# Shaping a nanobody against a UPF0033 domain

The most distinctive residue of this site was a glutamate, carried on a loop between a strand and a helix and met by a pair of arginines from the starting nanobody. The target was a UPF0033 domain-containing protein. All structures and binding effects described here were inferred by computation, and none was observed experimentally.

Target sequence: MTKYSLDVTGEICPYPLMLTKQKMGTLTTGDQLVVMVDYAKSVEDIPRWAKEEGHSVVAISEVGGTQWEIVLEKV

Starting nanobody: QVQLVESGGGLVQAGGSLRLSCAASGRSFSRLLMGWFRQAPGKERESVAAINKNGDSTHYADSVKGRFTISRDNSKNTVYLQMNSLKPEDTAVYYCAADYGVSLSDLGNFLYWGQGTQVTVSS

Folding the sequences together gives this model.
Amino acid sequence: MTKYSLDVTGEICPYPLMLTKQKMGTLTTGDQLVVMVDYAKSVEDIPRWAKEEGHSVVAISEVGGTQWEIVLEKV
Amino acid sequence: QVQLVESGGGLVQAGGSLRLSCAASGRSFSRLLMGWFRQAPGKERESVAAINKNGDSTHYADSVKGRFTISRDNSKNTVYLQMNSLKPEDTAVYYCAADYGVSLSDLGNFLYWGQGTQVTVSS
């Protein structure tokens, strides 16, 4: 189990979700990905996509008022 | 979305120096963590050096510390590896890699890779 990061702050549709899909595709079961976003729609879109794919949404945290961290686990 | 092209490889005598360059094209170079990796025949690919997007933090493999220096020029979309005091065991194909990660401690999984450039160090 390894924890990776993906900083997509400054990105808007479609890139935050697109890059999350790309990075999750490179991971092995049990790995975690910390996705850093500052586009509010991503906080809805990324967890929804992850759940649809059967992955776990471990945490969603607000950071600094304008950013969020979304922790996903590859299942 | 990002293409990486390495250059500067070649044949050099032990004790010599080479400077590798990696030209990036595509979007968002200034947002990318960059790294150099190498793979010798019969061995697994290993990390050599990495540099964060701002260039203010670097990481080096123990085997190259003090001899190799990674740097970047965001105005030219280029990352460099200055290799000094080269040894025959540095012989490998060197790859440039890029990722949207923030930590230099998790270098095991990069999104973008170059084709590689051969470095051969003769004794």
């Amino acid at each position: 189990m390894t924890k990776y990061s993906l900083d997509v702050t400054g990105e808007i549709c479609p890139y935050p979700l697109m890059l999350t899909k790309q990075k999750m595709g490179t991971l092995t079961t049990g790995d975690q990905l910390v996705v850093m976003v500052d586009y509010a729609k991503s906080v809805e879109d990324i967890p929804r996509w992850a759940k649809e794919e059967g992955h776990s949404v471990v945490a969603i945290s607000e950071v600094g008022g304008t950013q969020w961290e979304i922790v996903l686990e590859k299942v | 979305q990002v293409q990486l092209v390495e250059s500067g490889g070649g044949l050099v005598q032990a004790g010599g120096s080479l400077r590798l360059s990696c030209a990036a094209s595509g979007r968002s170079f200034s947002r990318l963590l960059m790294g150099w990796f190498r793979q010798a025949p019969g061995k697994e690919r290993e990390s050599v050096a990495a540099i964060n997007k701002n260039g203010d933090s670097t990481h080096y493999a123990d085997s190259v510390k003090g001899r190799f220096t990674i740097s970047r020029d965001n105005s030219k979309n280029t990352v460099y590896l200055q290799m000094n005091s080269l040894k025959p065991e540095d012989t490998a194909v060197y790859y440039c890699a890029a990722d949207y990660g923030v930590s230099l401690s998790d270098l095991g999984n990069f999104l973008y890779w170059g084709q590689g450039t051969q470095v051969t160090v003769s004794s």

Numbering runs sequentially along each chain, with no antibody scheme. The arginines were Arg27 and Arg31 of CDR1, and their partner was target Glu11. The nanobody's Lys53, in CDR2, paired with target Asp7. CDR3 spanned the target's strand around Tyr4 to Asp7 and its helix around Leu19 to Thr26, where binder Asp99 formed a salt bridge with Lys23. Each variant was compared with the working design, the best one up to that point.

## The Glu11 loop and its surroundings

With methionine in place of Arg27 and histidine in place of Arg31, the nanobody was predicted to bind far worse. Both arginines had formed salt bridges with target Glu11, and Arg27 had also rested against target Tyr15. No reliable pose emerged, plausibly because neither replacement offered a dependable positive charge.

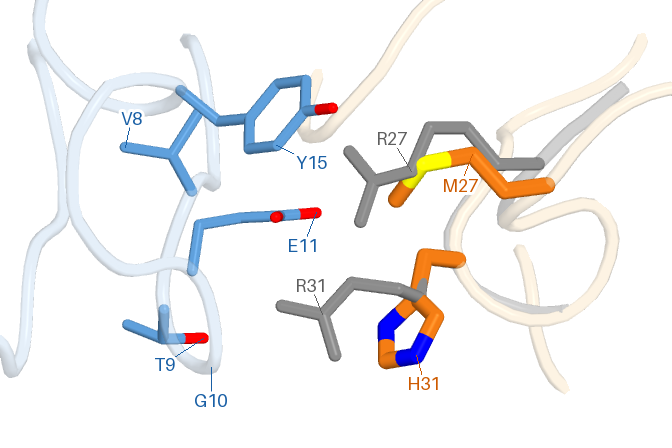
Methionine in place of Arg27 and histidine in place of Arg31, laid onto the earlier pose near target Glu11 and Tyr15, with old side chains gray, new ones orange and target residues blue. Only one of the repeated predictions is pictured each time, with dashes for its possible hydrogen bonds; the text counts only contacts that most of the models share.

Tyrosine in place of Arg31, glycine in place of Tyr100 and lysine in place of Asn109 were strongly disfavored by the calculation, which could not settle on a complex. The variant gave up a salt bridge to target Glu11, the ring against Leu6 and Leu19, and the asparagine that met Tyr4 and Thr26. The blame could not be divided.

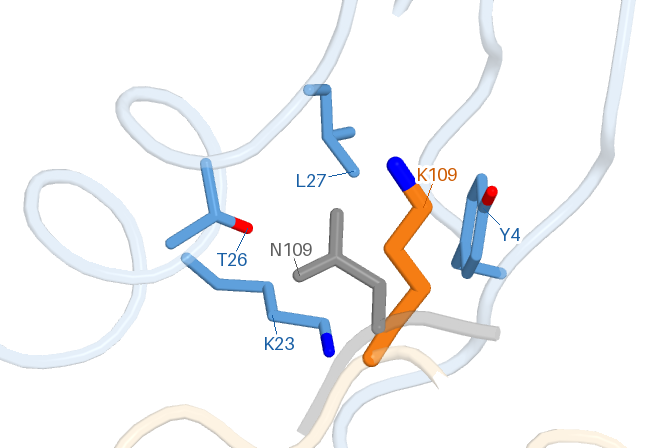
Lysine in place of Asn109, with target Tyr4, Lys23, Thr26 and Leu27.

Threonine in place of Ser28 and histidine in place of Tyr100 left predicted binding about the same. Position 28 only grazed target Glu11 either way. Histidine kept the contacts with target Leu6 and Leu19 and the main-chain hydrogen bond to Asp7, suggesting that tyrosine itself was not required. The starting sequence remained the working design.

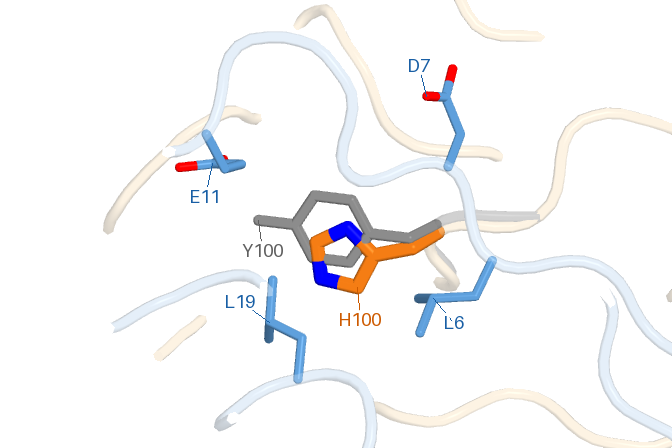
Histidine in place of Tyr100, with target Leu6, Asp7, Glu11 and Leu19.

## CDR3 between strand and helix

A variant with glutamate in place of Asp106, glycine in place of Asn109 and tryptophan in place of Tyr112 was predicted to bind better, and it became the working design. The longer glutamate reached target Thr2 as well as Tyr4, while tryptophan lay against Leu19, which tyrosine had only brushed. Glycine shed the contacts with Tyr4 and Thr26 but kept the backbone hydrogen bond to Lys23.

Elsewhere, the backbones of binder Gly108 and Leu111 gained hydrogen bonds to target Lys23 and Gln22, and Tyr100 gained one to Glu11, though Lys53 lost its salt bridge. CDR3 may have fitted the helix more closely, but no single change could be credited.

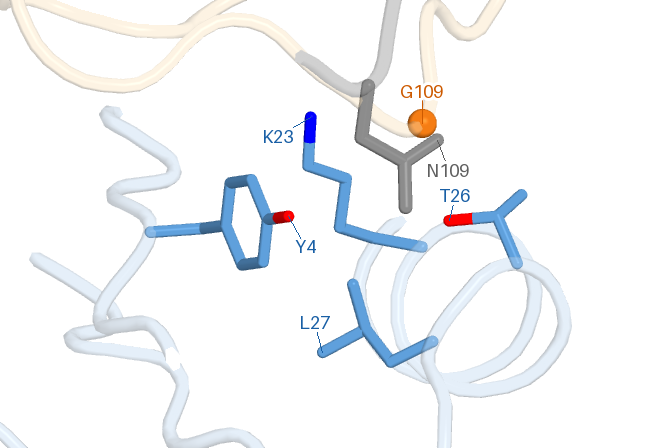
Glycine in place of Asn109, with target Tyr4, Lys23, Thr26 and Leu27.

Next came tryptophan in place of Tyr100 and isoleucine in place of Val102, a pair predicted to bind much worse. The original residues had held the target strand through backbone hydrogen bonds to Asp7 and Ser5, with valine also touching Met36. Extra bulk may have crowded this pairing, although there was no trustworthy pose to inspect.

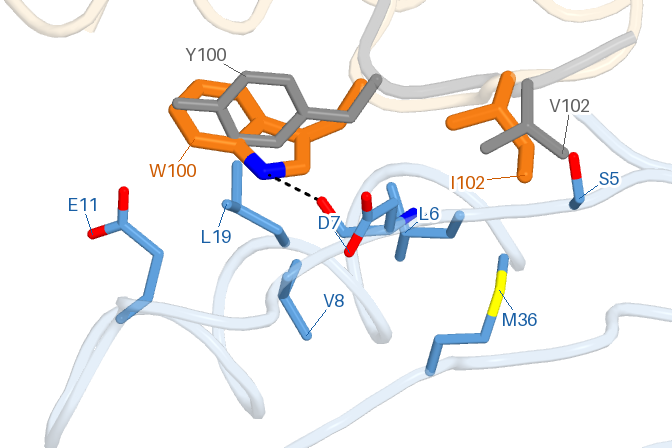
Tryptophan in place of Tyr100 and isoleucine in place of Val102, with target Ser5 to Val8, Glu11, Leu19 and Met36.

Asparagine in place of Arg31, tyrosine in place of Lys53 and leucine in place of Glu106 were heavily disfavored, leaving the pose uncertain. Arg31 had been bonding to target Glu11 and the backbones of Asp7 and Thr9, and Glu106 had lain against Thr2 and Tyr4. Lys53 hardly reached the target by then, making it a less likely cause.

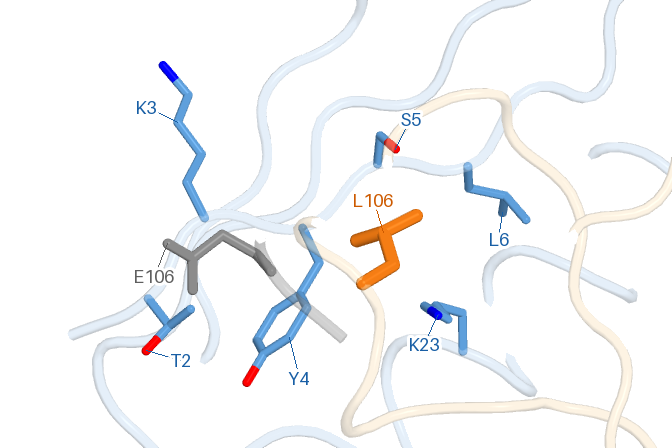
Leucine in place of Glu106, laid onto the earlier pose beside target Thr2 to Leu6 and Lys23.

With lysine in place of Val102 and lysine in place of Gly108, predicted binding was worse. Lys108 touched target Tyr4, hydrogen-bonded to Thr28 and formed a salt bridge with target Asp31, but lost glycine's backbone bond to Lys23. Lys102 stayed against Met36 and lost contact with Asp7. The new salt bridge apparently did not repay those losses.

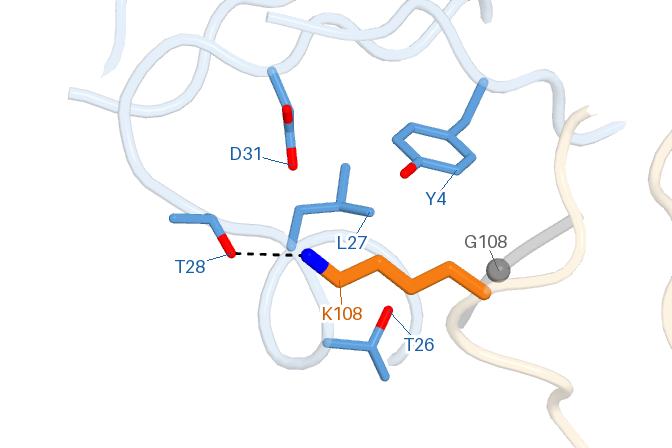
Lysine in place of Gly108, with target Tyr4, Thr26, Leu27, Thr28 and Asp31.

The combination of asparagine in place of Arg27, phenylalanine in place of Tyr100 and valine in place of Gly109 was predicted to bind far worse. It removed both a charge and a hydroxyl that had engaged target Glu11, and put a branched side chain where the backbone met Lys23. Without a credible complex, these effects were inseparable.

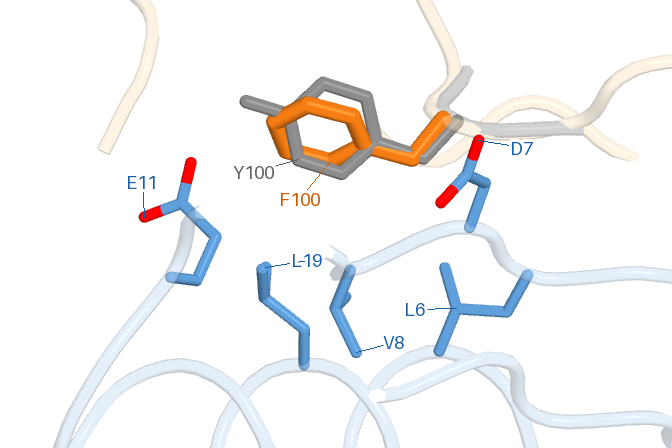
Phenylalanine in place of Tyr100, with target Leu6, Asp7, Val8, Glu11 and Leu19.

Tryptophan in place of Tyr100, phenylalanine in place of Glu106 and serine in place of Leu107 were also sharply disfavored, with no dependable pose. Leu107 had only skimmed target Tyr4, so the larger rings along the strand were likelier culprits. Tryptophan at 100, however, was never tested alone.

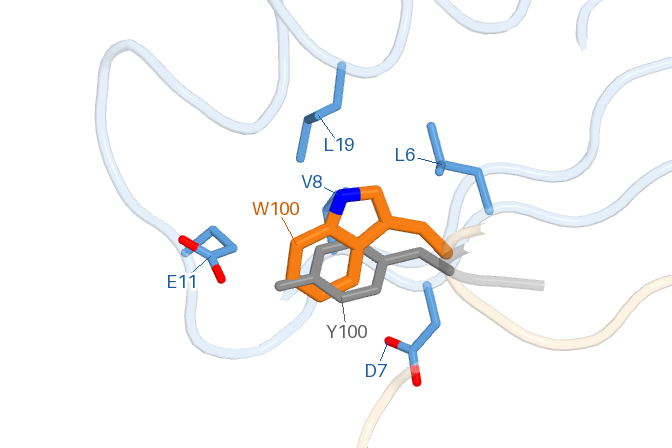
Tryptophan in place of Tyr100, with target Leu6, Asp7, Val8, Glu11 and Leu19.

## Around Asp7 and the neighboring strand

Isoleucine in place of Arg31, with nothing else changed, was predicted to bind far worse. A short hydrocarbon could replace neither the salt bridge to target Glu11 nor the hydrogen bonds to the Asp7 and Thr9 backbones, and no convincing pose remained. This singled out Arg31 and could help explain the earlier variants that lacked it.

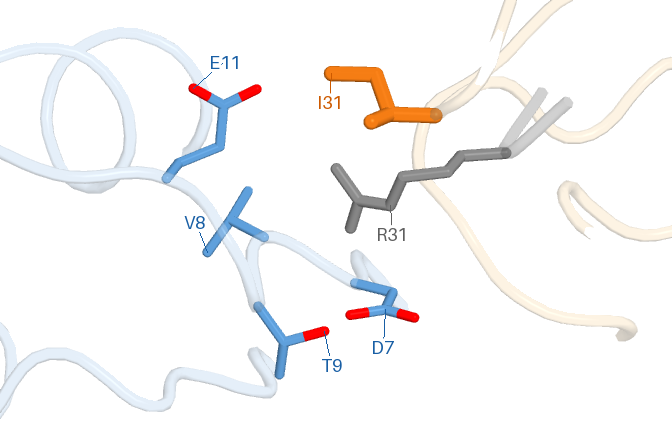
Isoleucine in place of Arg31, with target Asp7, Val8, Thr9 and Glu11.

Leucine in place of Tyr100 and alanine in place of Gly101 were favored by the calculation and carried forward. Leucine kept the main-chain bond to target Asp7 and nestled against Leu6, giving up tyrosine's contacts with Val8, Leu19 and Glu11. Position 101 stayed marginal to target Ser5, but binder Val102 now pressed against that serine, and Glu106 gained hydrogen bonds to it.

A closer fit to the strand seemed to outweigh losing the bond from binder Gly108 to Lys23, the contact of Val102 with Met36, and the salt bridge from Arg31 to Glu11. That last loss suggested that the arginine's value went beyond one charge pair.

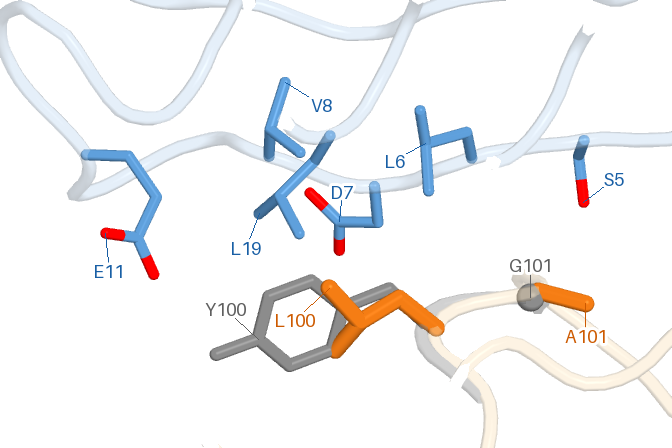
Leucine in place of Tyr100 and alanine in place of Gly101, with target Ser5 to Val8, Glu11 and Leu19.

Isoleucine in place of Glu106 and methionine in place of Gly109 gave a variant predicted to bind worse. Isoleucine touched target Thr2 and Tyr4 but lost the hydrogen bonds to Ser5, and binder Arg31 let go of the Asp7 backbone. Methionine added contact with Thr26, evidently too little to compensate.

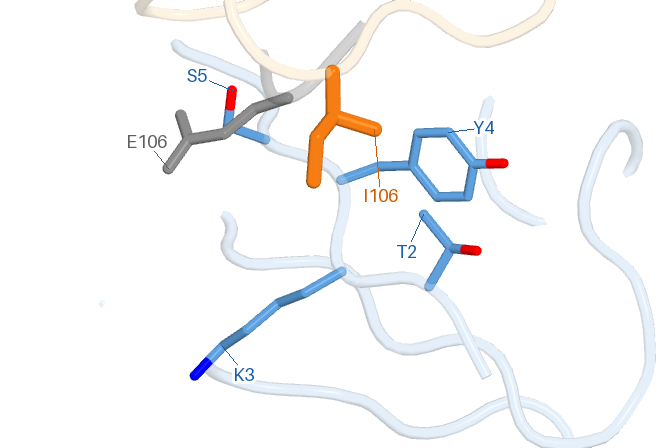
Isoleucine in place of Glu106, with target Thr2, Lys3, Tyr4 and Ser5.

For histidine in place of Leu100 with alanine in place of Leu111, the prediction was much worse binding and an unresolved pose. Leu100 had met target Leu6, and Leu111 had covered Gln22 and Lys23. Because histidine had been tolerated earlier, suspicion fell on trimming Leu111, though the surrounding sequence had since changed.

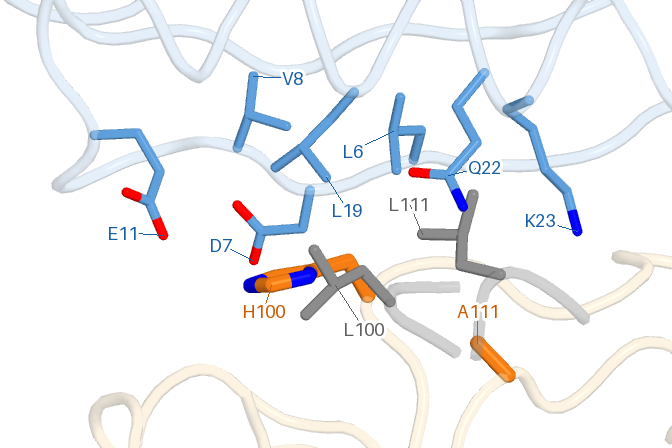
Histidine in place of Leu100 and alanine in place of Leu111, with target Leu6 to Val8, Glu11, Leu19, Gln22 and Lys23.

## The CDR3 loop near Ser5

Valine in place of Leu104 was predicted to bind better and joined the working design. Neither residue made lasting contact with the target, so the effect was presumably indirect. Binder Val102 regained target Met36, Glu106 rearranged its bonding to the Ser5 backbone, and Arg31 lost its links to Asp7. These shifts did not clearly explain the gain.

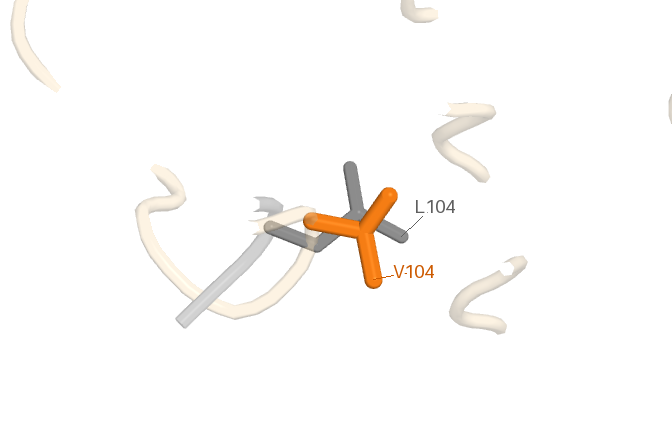
Valine in place of Leu104, with no target residue close enough to be drawn.

The calculation favored asparagine in place of Ser103 together with tyrosine in place of Phe110, and both were kept. Before and after, these positions only brushed target Ser5 and Thr26, respectively. The contacts offered no explanation.

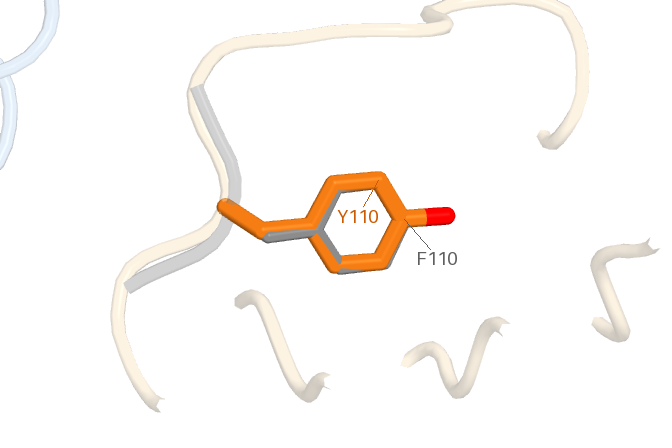
Tyrosine in place of Phe110, with no target residue near enough to be shown.

With asparagine in place of Val102, the nanobody was predicted to bind worse. Its backbone bond and contact with target Ser5 survived, but contact with Met36 disappeared. A polar amide was probably a poorer partner than valine for that nonpolar side chain.

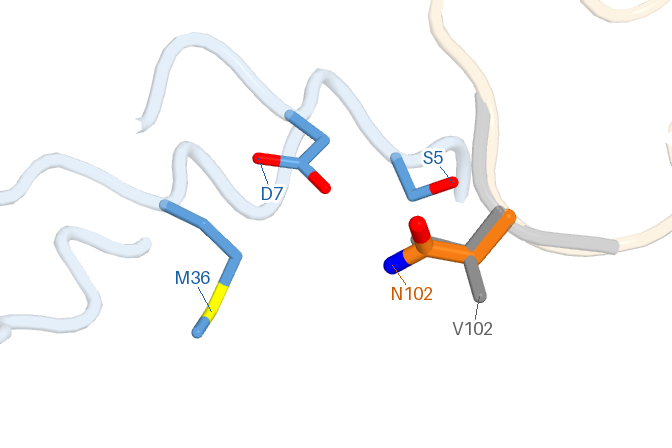
Asparagine in place of Val102, with target Ser5, Asp7 and Met36.

Tyrosine in place of Leu100 and serine in place of Ala101 were disfavored. Tyrosine recovered contact with target Asp7 and Leu19 and its hydrogen bond to Glu11, while serine stayed peripheral and binder Arg31 regained the Asp7 backbone. Yet Val102 no longer pressed against Ser5, hinting again that the fit along the strand mattered more than added contacts.

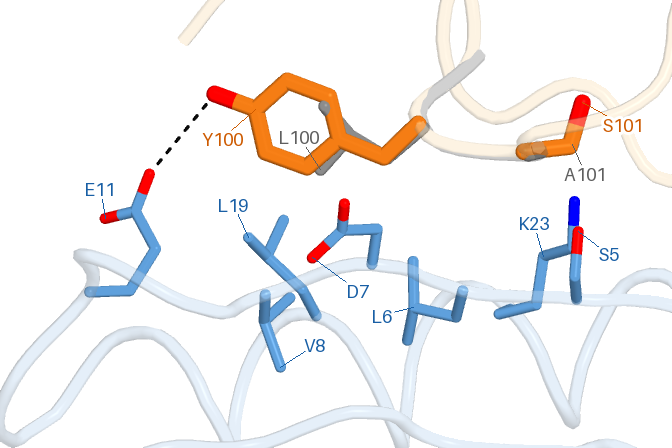
Tyrosine in place of Leu100 and serine in place of Ala101, with target Ser5 to Val8, Glu11, Leu19 and Lys23.

## What the target wants from a binder

The best design carried Leu100, Ala101, Asn103, Val104, Glu106, Gly109, Tyr110 and Trp112, all in CDR3. It was predicted to bind far better than the start, with a confidently modelled interface.

Final nanobody: QVQLVESGGGLVQAGGSLRLSCAASGRSFSRLLMGWFRQAPGKERESVAAINKNGDSTHYADSVKGRFTISRDNSKNTVYLQMNSLKPEDTAVYYCAADLAVNVSELGGYLWWGQGTQVTVSS

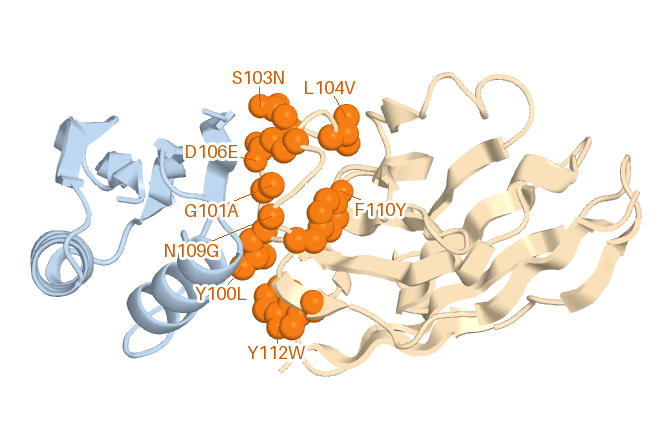
The final complex, with the target pale blue, the binder pale orange and side chains that differ from the start as orange spheres.

At the target loop, the predictions favored keeping both arginines. Arg27 paired with Glu11, and Arg31, the only one tested alone, ended up bonding to the Thr9 backbone.

Along the strand, they favored backbone hydrogen bonds supported by modest side chains: leucine at binder position 100 against target Leu6, valine at 102 against Ser5 and Met36, and glutamate at 106 lying on Tyr4 and bonding to Ser5. On the helix, the favored arrangement had binder Asp99 pairing with target Lys23, Gly109 offering its backbone to that lysine, Leu111 covering Gln22 and Lys23, and Trp112 against Leu19.

The calculations argued against replacing Arg31 or putting asparagine at 102. Less certainly, since these came with other changes, they disfavored tryptophan at 100, lysine at 102 or 108, hydrophobic residues at 106 or 109, and alanine at 111.